# Designing a nanobody against a DUF493 protein

The target is a DUF493 domain-containing protein from Deferribacterales.

Target sequence: MEYPARFTYKMMGDDTESFRDSVNAVFVMKEVLETQERKSSSGKYVSISVTVDVEDYRELRSIYEMISQIEGLKYHL

Starting nanobody, numbered sequentially: DVQLQESGGGSVQAGGSLTLSCTASGLTYNSPFMGWYRQAPGKERELIATILIGGIAKYKDSVQGRFIITRDNTGDNTKSTVTLQMNRLKPEDTAVYYCNTLRLSRGDNTWGQGTRVTVSS

Computed backbone of the complex, before any changes:
């Protein structure tokens, strides 16, 4: 992938404030270009998509590593 | 209410080290992130270091390699302690340092009084 690259991270997790706080904190040092939320039909889960410009492969991996530590995450991508 | 207490600030010469400490209390759930901010005179408060529950840390470029954030989470979801080890300090590190829990989605973030760090040449 050629950098810098515009990348959208999609995360699904529990529909809780803790999960939303975790997602927001992952990107707190980035300029967020777009955010979308979609709740599951049951209301139990939420899908959050965050679009940022990623400067290099190390940053891309660093963000995935932070996402993997989010409590309440069910999966990403 | 979340309460934040920062400590460990002081005056040092360039090249010196300081360790800041922060206790966040009154949490209703374990905060997934803790962060250190600083505000230099005439400047906006900036986030310089964050740490996740899993121990993953991120730093602003200006402090990368010199500052180390660590978190002591003893399983008490109402209290969290975070430390900022500052090495090879420079005059541009002079600021009031604040911590916060990064509970951004609630809109109820409050700030402590901070702890002043002065680095002289």
């Amino acid at each position: 992938m050629e950098y810098p690259a515009r990348f959208t991270y999609k995360m699904m997790g529990d529909d809780t404030e803790s999960f939303r706080d975790s997602v927001n904190a992952v990107f707190v040092m980035k300029e967020v270009l777009e955010t979308q939320e979609r709740k599951s039909s049951s209301g139990k889960y939420v899908s959050i998509s965050v679009t940022v410009d990623v400067e290099d492969y190390r940053e891309l991996r660093s963000i995935y590593e932070m996402i993997s530590q989010i409590e309440g995450l069910k999966y990403h991508l | 209410d979340v309460q934040l207490q920062e400590s460990g600030g002081g005056s040092v010469q360039a090249g010196g080290s300081l360790t800041l400490s922060c206790t966040a209390s009154g949490l209703t759930y374990n905060s997934p992130f803790m962060g250190w901010y600083r505000q230099a005179p005439g400047k906006e408060r900036e986030l310089i270091a964050t740490i996740l529950i899993g121990g993953i840390a991120k730093y602003k470029d200006s402090v990368q390699g010199r500052f180390i954030i660590t978190r002591d989470n003893t399983g008490d979801n109402t209290k969290s302690t975070v430390t900022l080890q500052m090495n090879r300090l420079k005059p541009e590190d002079t600021a009031v340092y604040y911590c916060n829990t990064l509970r951004l989605s609630r809109g109820d973030n409050t700030w402590g009084q901070g702890t002043r760090v002065t680095v002289s040449s």

All structures and binding effects described here were computed, not measured.

## The loops along the target's helices

The first candidate carried F33V in the binder's CDR1, where Phe33 rested against target Ala25. It ranked about level with the starting design, which was kept. Valine could not be placed reliably at the interface, but the tie suggested that the aromatic ring was dispensable.

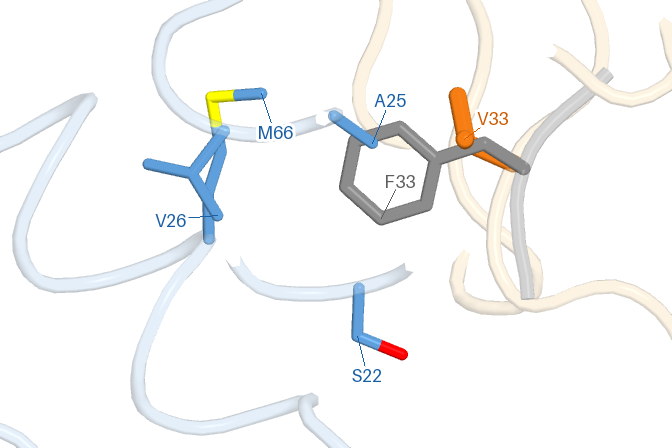
F33V beside target Ser22, Ala25, Val26 and Met66, with the old side chain gray, the new one orange and target residues blue. Here and below, any dashes link polar atoms that lie close in one sampled model; the discussion ignores those that don't recur across predictions.

Next came G54N, I56L and K58V in CDR2. Gly54 had grazed target Gln69, Ile56 lay against target Glu65, Met66 and Gln69, and Lys58 also touched Met66. The trio underperformed in silico and was dropped. Its binding geometry was uncertain, and no single substitution could be blamed.

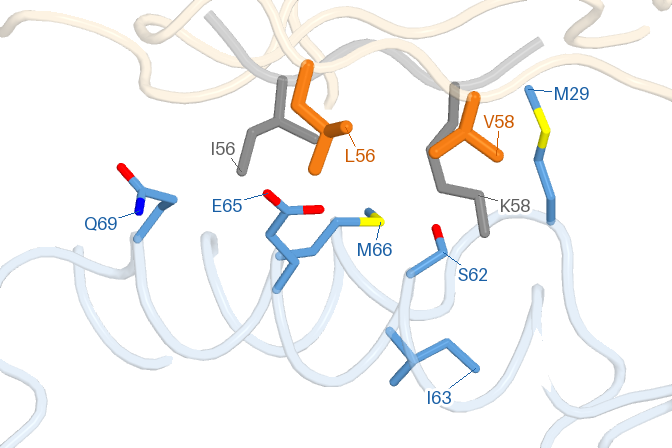
I56L and K58V near target Met29, Glu65, Met66 and Gln69.

Y29H, Y59G and R106K touched all three loops. Tyr29 had contacted target Ser18 and hydrogen-bonded to Asp21, Tyr59 brushed target Met29, and Arg106 formed a salt bridge with target Glu17. This candidate ranked lower than the start. No dependable arrangement emerged, though shorter side chains may have struggled to reach the same partners.

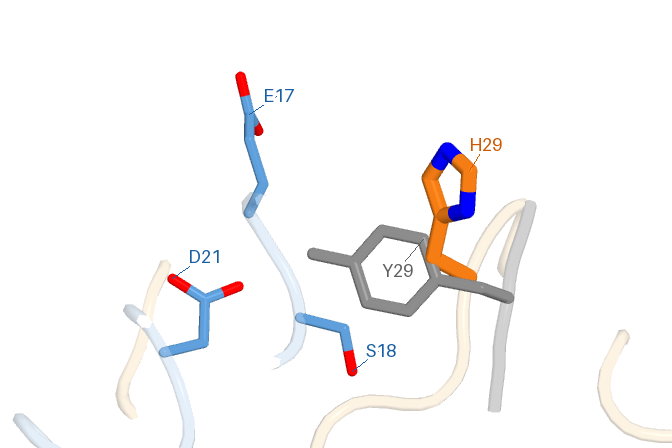
Y29H overlaid on the earlier pose, with target Glu17, Ser18 and Asp21.

P32N replaced a CDR1 proline that sat against target Asp21 and Ser22. By the model, the result was less likely to bind, and the starting design stayed. The asparagine's contacts were unresolved.

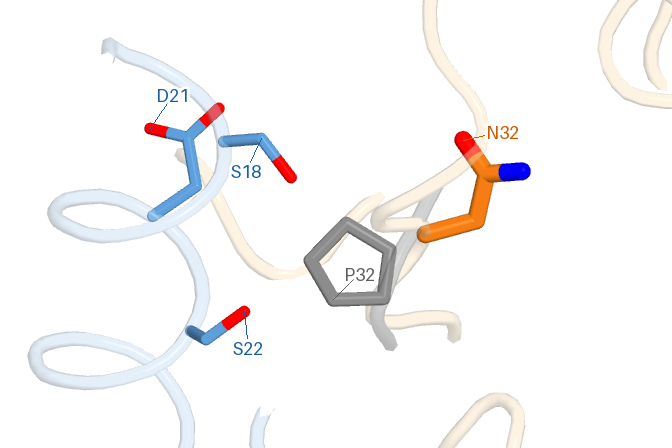
P32N overlaid on the earlier pose, with target Ser18, Asp21 and Ser22.

The following candidate combined P32N, F33V and K58V, whose original residues touched target Asp21 and Ser22, Ala25, and Met66, respectively. The modelled interaction got stronger, making this the best design so far. Asn32 lightly touched target Ser18, Ser22 and Glu71, Val33 retained Ala25, and Val58 met both Met29 and Met66. Binder Lys60 also reached target Met29, while binder Tyr29 lost its contacts.

Valine plausibly suited the greasy methionines better than a charged lysine did. Yet none of these substitutions had helped in its earlier setting, so the gain seemed to depend on the combination.

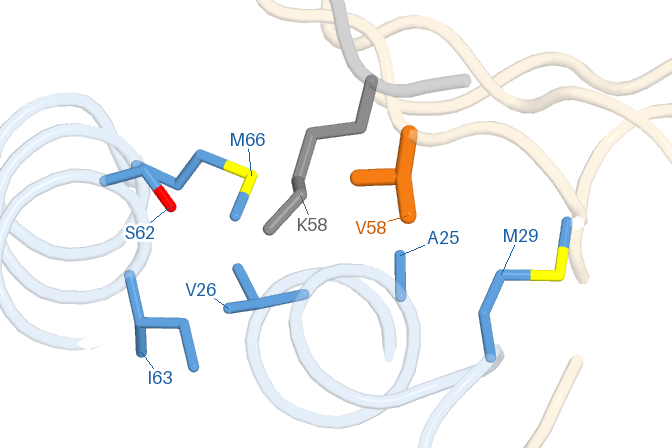
K58V among target Ala25, Val26, Met29 and Met66.

## CDR3 and the turn of CDR2

D108P changed a CDR3 aspartate that had no lasting contact with the target. It outperformed the best design so far in silico and was carried forward. Pro108 also stayed clear of the target, but hydrogen bonds appeared from binder Asn32 to the target's Ser18 backbone, and from the binder's Leu104 backbone to target Asp21. Proline may have stiffened the loop in a useful shape, or removed a negative charge unwelcome near an acidic surface.

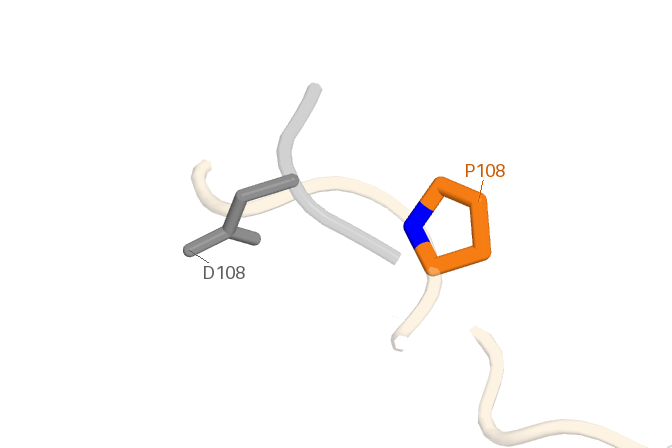
D108P, with the old binder overlaid on the new pose and no target residue close enough to draw.

G54S added a side chain to a CDR2 glycine that made no consistent target contact at this stage. The candidate ranked lower and was set aside. Ser54 only skimmed target Gln69, and the bond from the binder's Leu104 backbone to target Asp21 disappeared. The local contacts did not explain that distant loss.

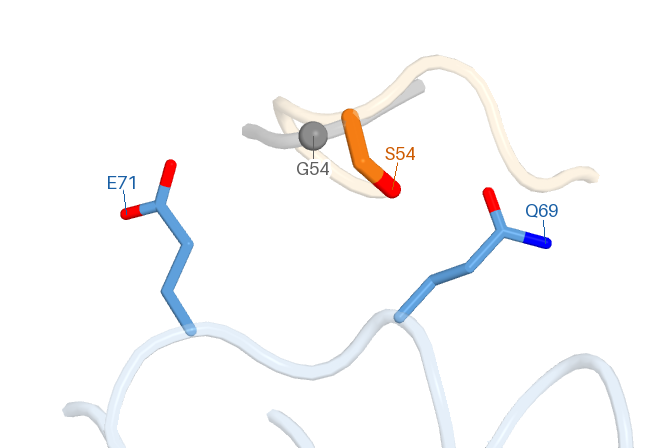
G54S beside target Gln69 and Glu71.

L104H replaced the CDR3 leucine that leaned on target Asn24 and bonded to Asp21 through its backbone. The substitution was expected to enhance affinity and was kept. His104 preserved that bond while lying against target Arg20, Asp21 and Asn24, and binder Leu102 gained contact with target Val28. A flat ring probably covered this stretch of helix better than a branched chain.

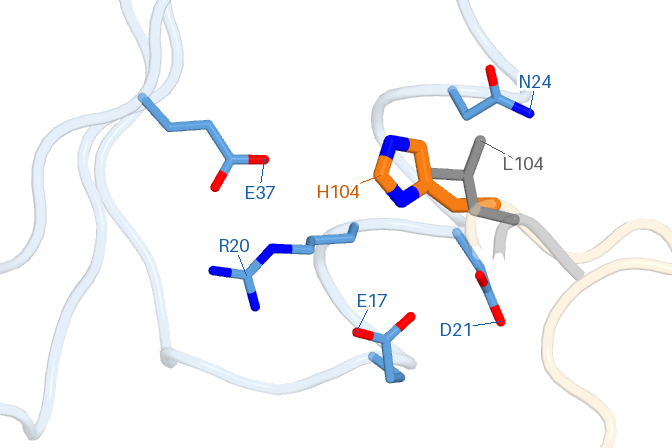
L104H near target Glu17, Arg20, Asp21 and Asn24.

Next door, R103G removed an arginine that only brushed target Asp21. The modelled interaction became much weaker, so Arg103 stayed. Gly103 had no persistent target contact, binder Leu102 left target Val28, and binder His104 lost its backbone bond to target Asp21. The arginine may have supported the loop's shape or supplied helpful positive charge, despite its slight direct contact.

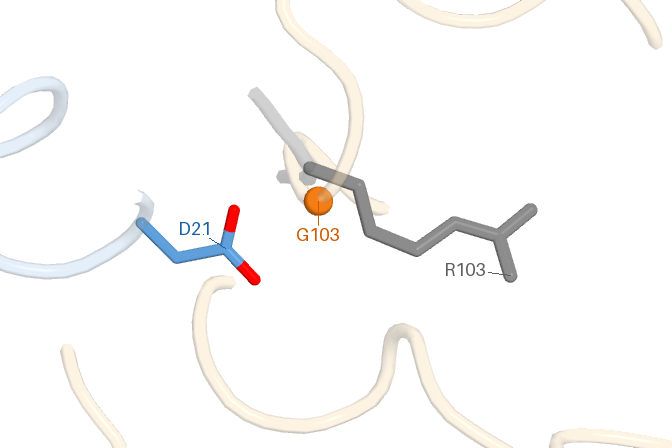
R103G beside target Asp21.

G54V, Y59G and R103L altered binder residues that lightly touched target Glu71, Met29 and Asp21, respectively. The candidate ranked far lower and was discarded. The model could not settle on a placement. Losing Arg103 again was a plausible cause, though the other substitutions could have contributed.

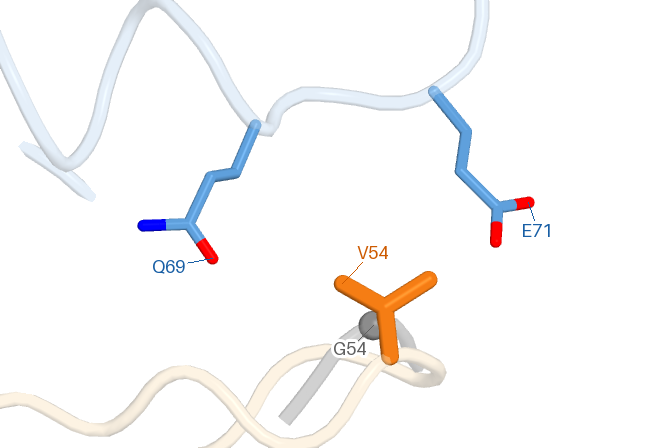
G54V overlaid on the earlier pose, with target Gln69 and Glu71.

## Around target Ala25 and Gln69

V33F restored the original phenylalanine where the binder's valine now nestled against target Asp21 and Ala25. This was expected to reduce affinity sharply, and valine remained. The ring's position was uncertain. Although the two residues had tied in the starting design, the remodelled interface may no longer have had room for the larger one.

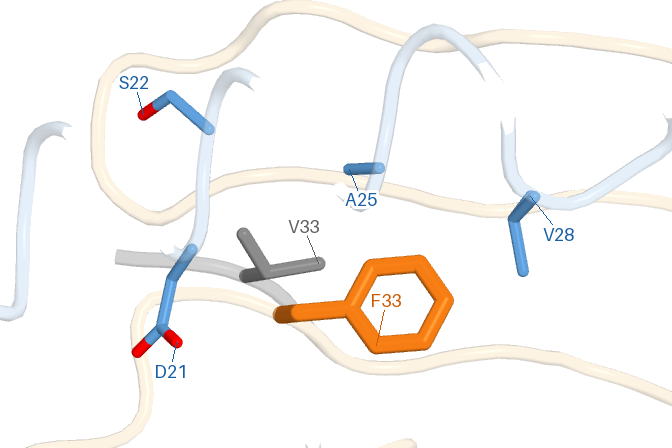
V33F near target Asp21, Ser22, Ala25 and Val28.

I53R, G54N and I56L came together in CDR2. Ile53 and Gly54 had grazed target Glu71, while Ile56 rested on target Met66 and Gln69. The candidate ranked higher and became the best design so far. Asn54 hydrogen-bonded to the target's Gln69 backbone and lay against Glu71, and Leu56 kept Met66 and Gln69. Arg53 found no stable partner, and binder Val58 lost target Met29.

The new amide bond was an appealing explanation, but it was not tested alone. G54N and I56L had also been part of a lower-ranked candidate on the starting design, so context probably mattered.

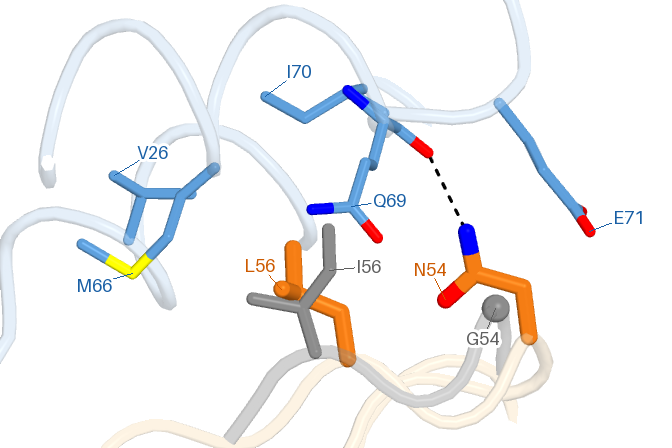
I56L and G54N near target Val26, Met66, Gln69, Ile70 and Glu71.

## Binder positions 52 and 104

Another candidate joined L52D, N54S and H104L. Leu52 had sat against target Ser22, Asn54 engaged target Gln69 and Glu71, and His104 covered target Arg20, Asp21 and Asn24. By the model it was far less likely to bind, and it was not kept. No trustworthy geometry emerged. Ser54 and Leu104 had each been the poorer option in earlier comparisons, and Asp52 may have added an unwelcome charge near target Asp21.

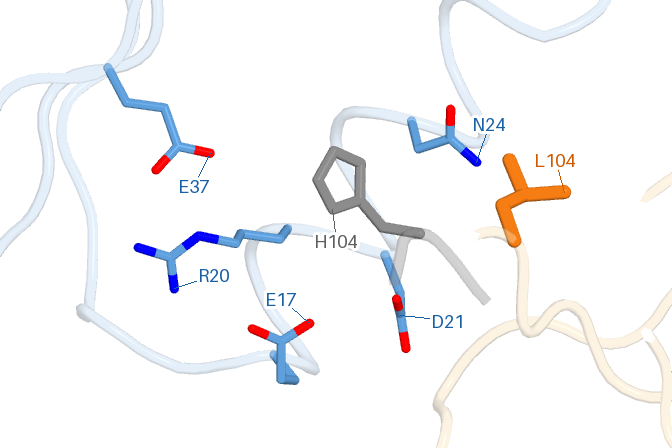
H104L overlaid on the earlier pose, with target Glu17, Arg20, Asp21 and Asn24.

H104W enlarged the binder ring lying over target Arg20, Asp21 and Asn24. It outperformed histidine in silico and was carried forward. Trp104 kept the backbone bond to target Asp21 and stretched across Asp21, Asn24, Ala25 and Val28. It gave up target Arg20, and binder Leu102 lost target Val28. The broad indole probably gained by covering the helix's more hydrophobic end.

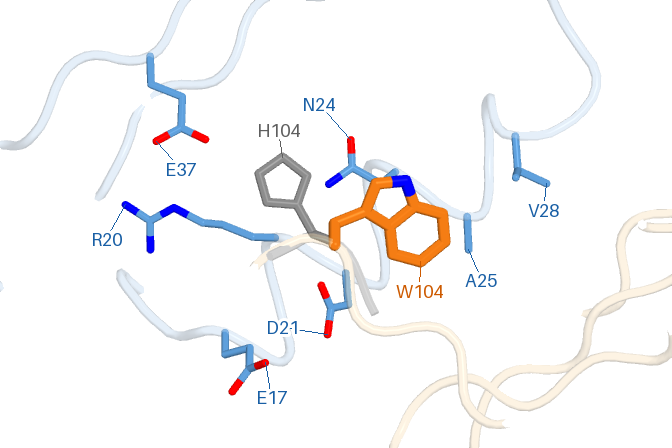
H104W near target Arg20, Asp21, Asn24, Ala25 and Val28.

W104F shrank the ring that spanned target Asp21 to Val28. The modelled interaction weakened, so tryptophan stayed. Phe104 touched the same target residues and kept the backbone bond, leaving no lost partner to explain the drop. The smaller ring may simply have buried less surface.

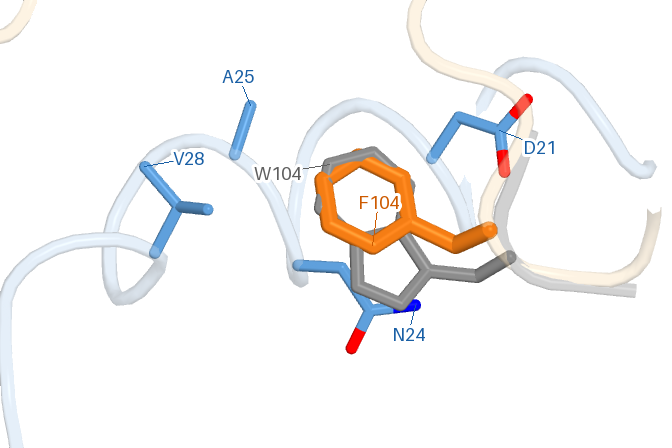
W104F against target Asp21, Asn24, Ala25 and Val28.

N32Y, L52R and S105D again involved all three loops. Asn32 had hydrogen-bonded to target Ser18 and Ser22, Leu52 touched Ser22, and Ser105 hydrogen-bonded to target Glu17. The set underperformed badly in silico and was rejected. With its placement uncertain, the causes could only be inferred: tyrosine and arginine might have crowded Ser22, and aspartate might have repelled Glu17.

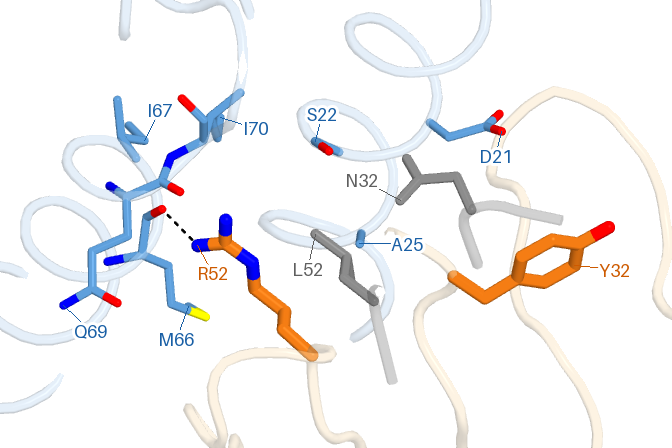
L52R and N32Y near target Asp21, Ser22, Ala25 and Met66.

L52S changed only the binder leucine resting on target Ser22. It was expected to reduce affinity greatly, and leucine was retained. Ser52 scarcely reached Ser22. Binder Asn32 lost its bonds to the target's Ser18 backbone and Ser22, and binder Asn54 lost contact with target Glu71. Leucine's hydrophobic bulk probably braced both loops, consistent with the poor showing of the Asp52 and Arg52 candidates.

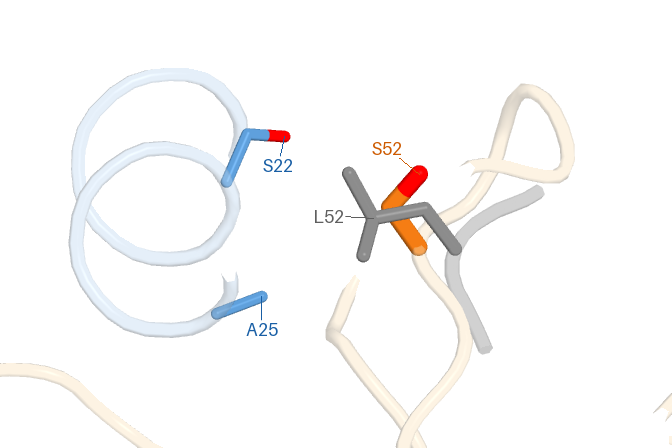
L52S beside target Ser22 and Ala25.

## What this target wants from a binder

The best design overall was the H104W candidate, carrying P32N, F33V, I53R, G54N, I56L, K58V, L104W and D108P relative to the start. It ranked far higher than the starting nanobody, with a confidently predicted interface.

Final sequence: DVQLQESGGGSVQAGGSLTLSCTASGLTYNSNVMGWYRQAPGKERELIATILRNGLAVYKDSVQGRFIITRDNTGDNTKSTVTLQMNRLKPEDTAVYYCNTLRWSRGPNTWGQGTRVTVSS

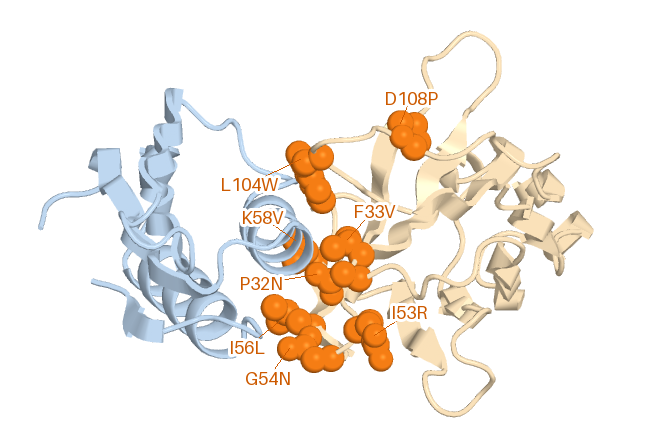
The final complex, with the target pale blue, the binder pale orange and side chains that differ from the start as orange spheres.

The predictions favor close coverage of the target helix from Glu17 to Ala25. On the binder, that means a broad tryptophan at 104, a compact valine at 33 and a hydrophobic leucine at 52. Polar binder residues complete the fit: Asn32 bonds to target Ser18 and Ser22, while Ser105 and positively charged Arg106 engage target Glu17.

Beyond that helix, the favored design sets binder Leu47 and Lys60 against target Met29, Leu56 against target Met66, and the amide of Asn54 against the target's Gln69 backbone. Binder Arg103 and Pro108 appear to help indirectly.

The predictions disfavor a small polar residue at binder position 52, glycine at 103, serine at 54, a smaller side chain at 104, and phenylalanine at 33 in the remodelled interface. Added negative charge near target Glu17 and Asp21 also looks risky, although it was only tried alongside other substitutions.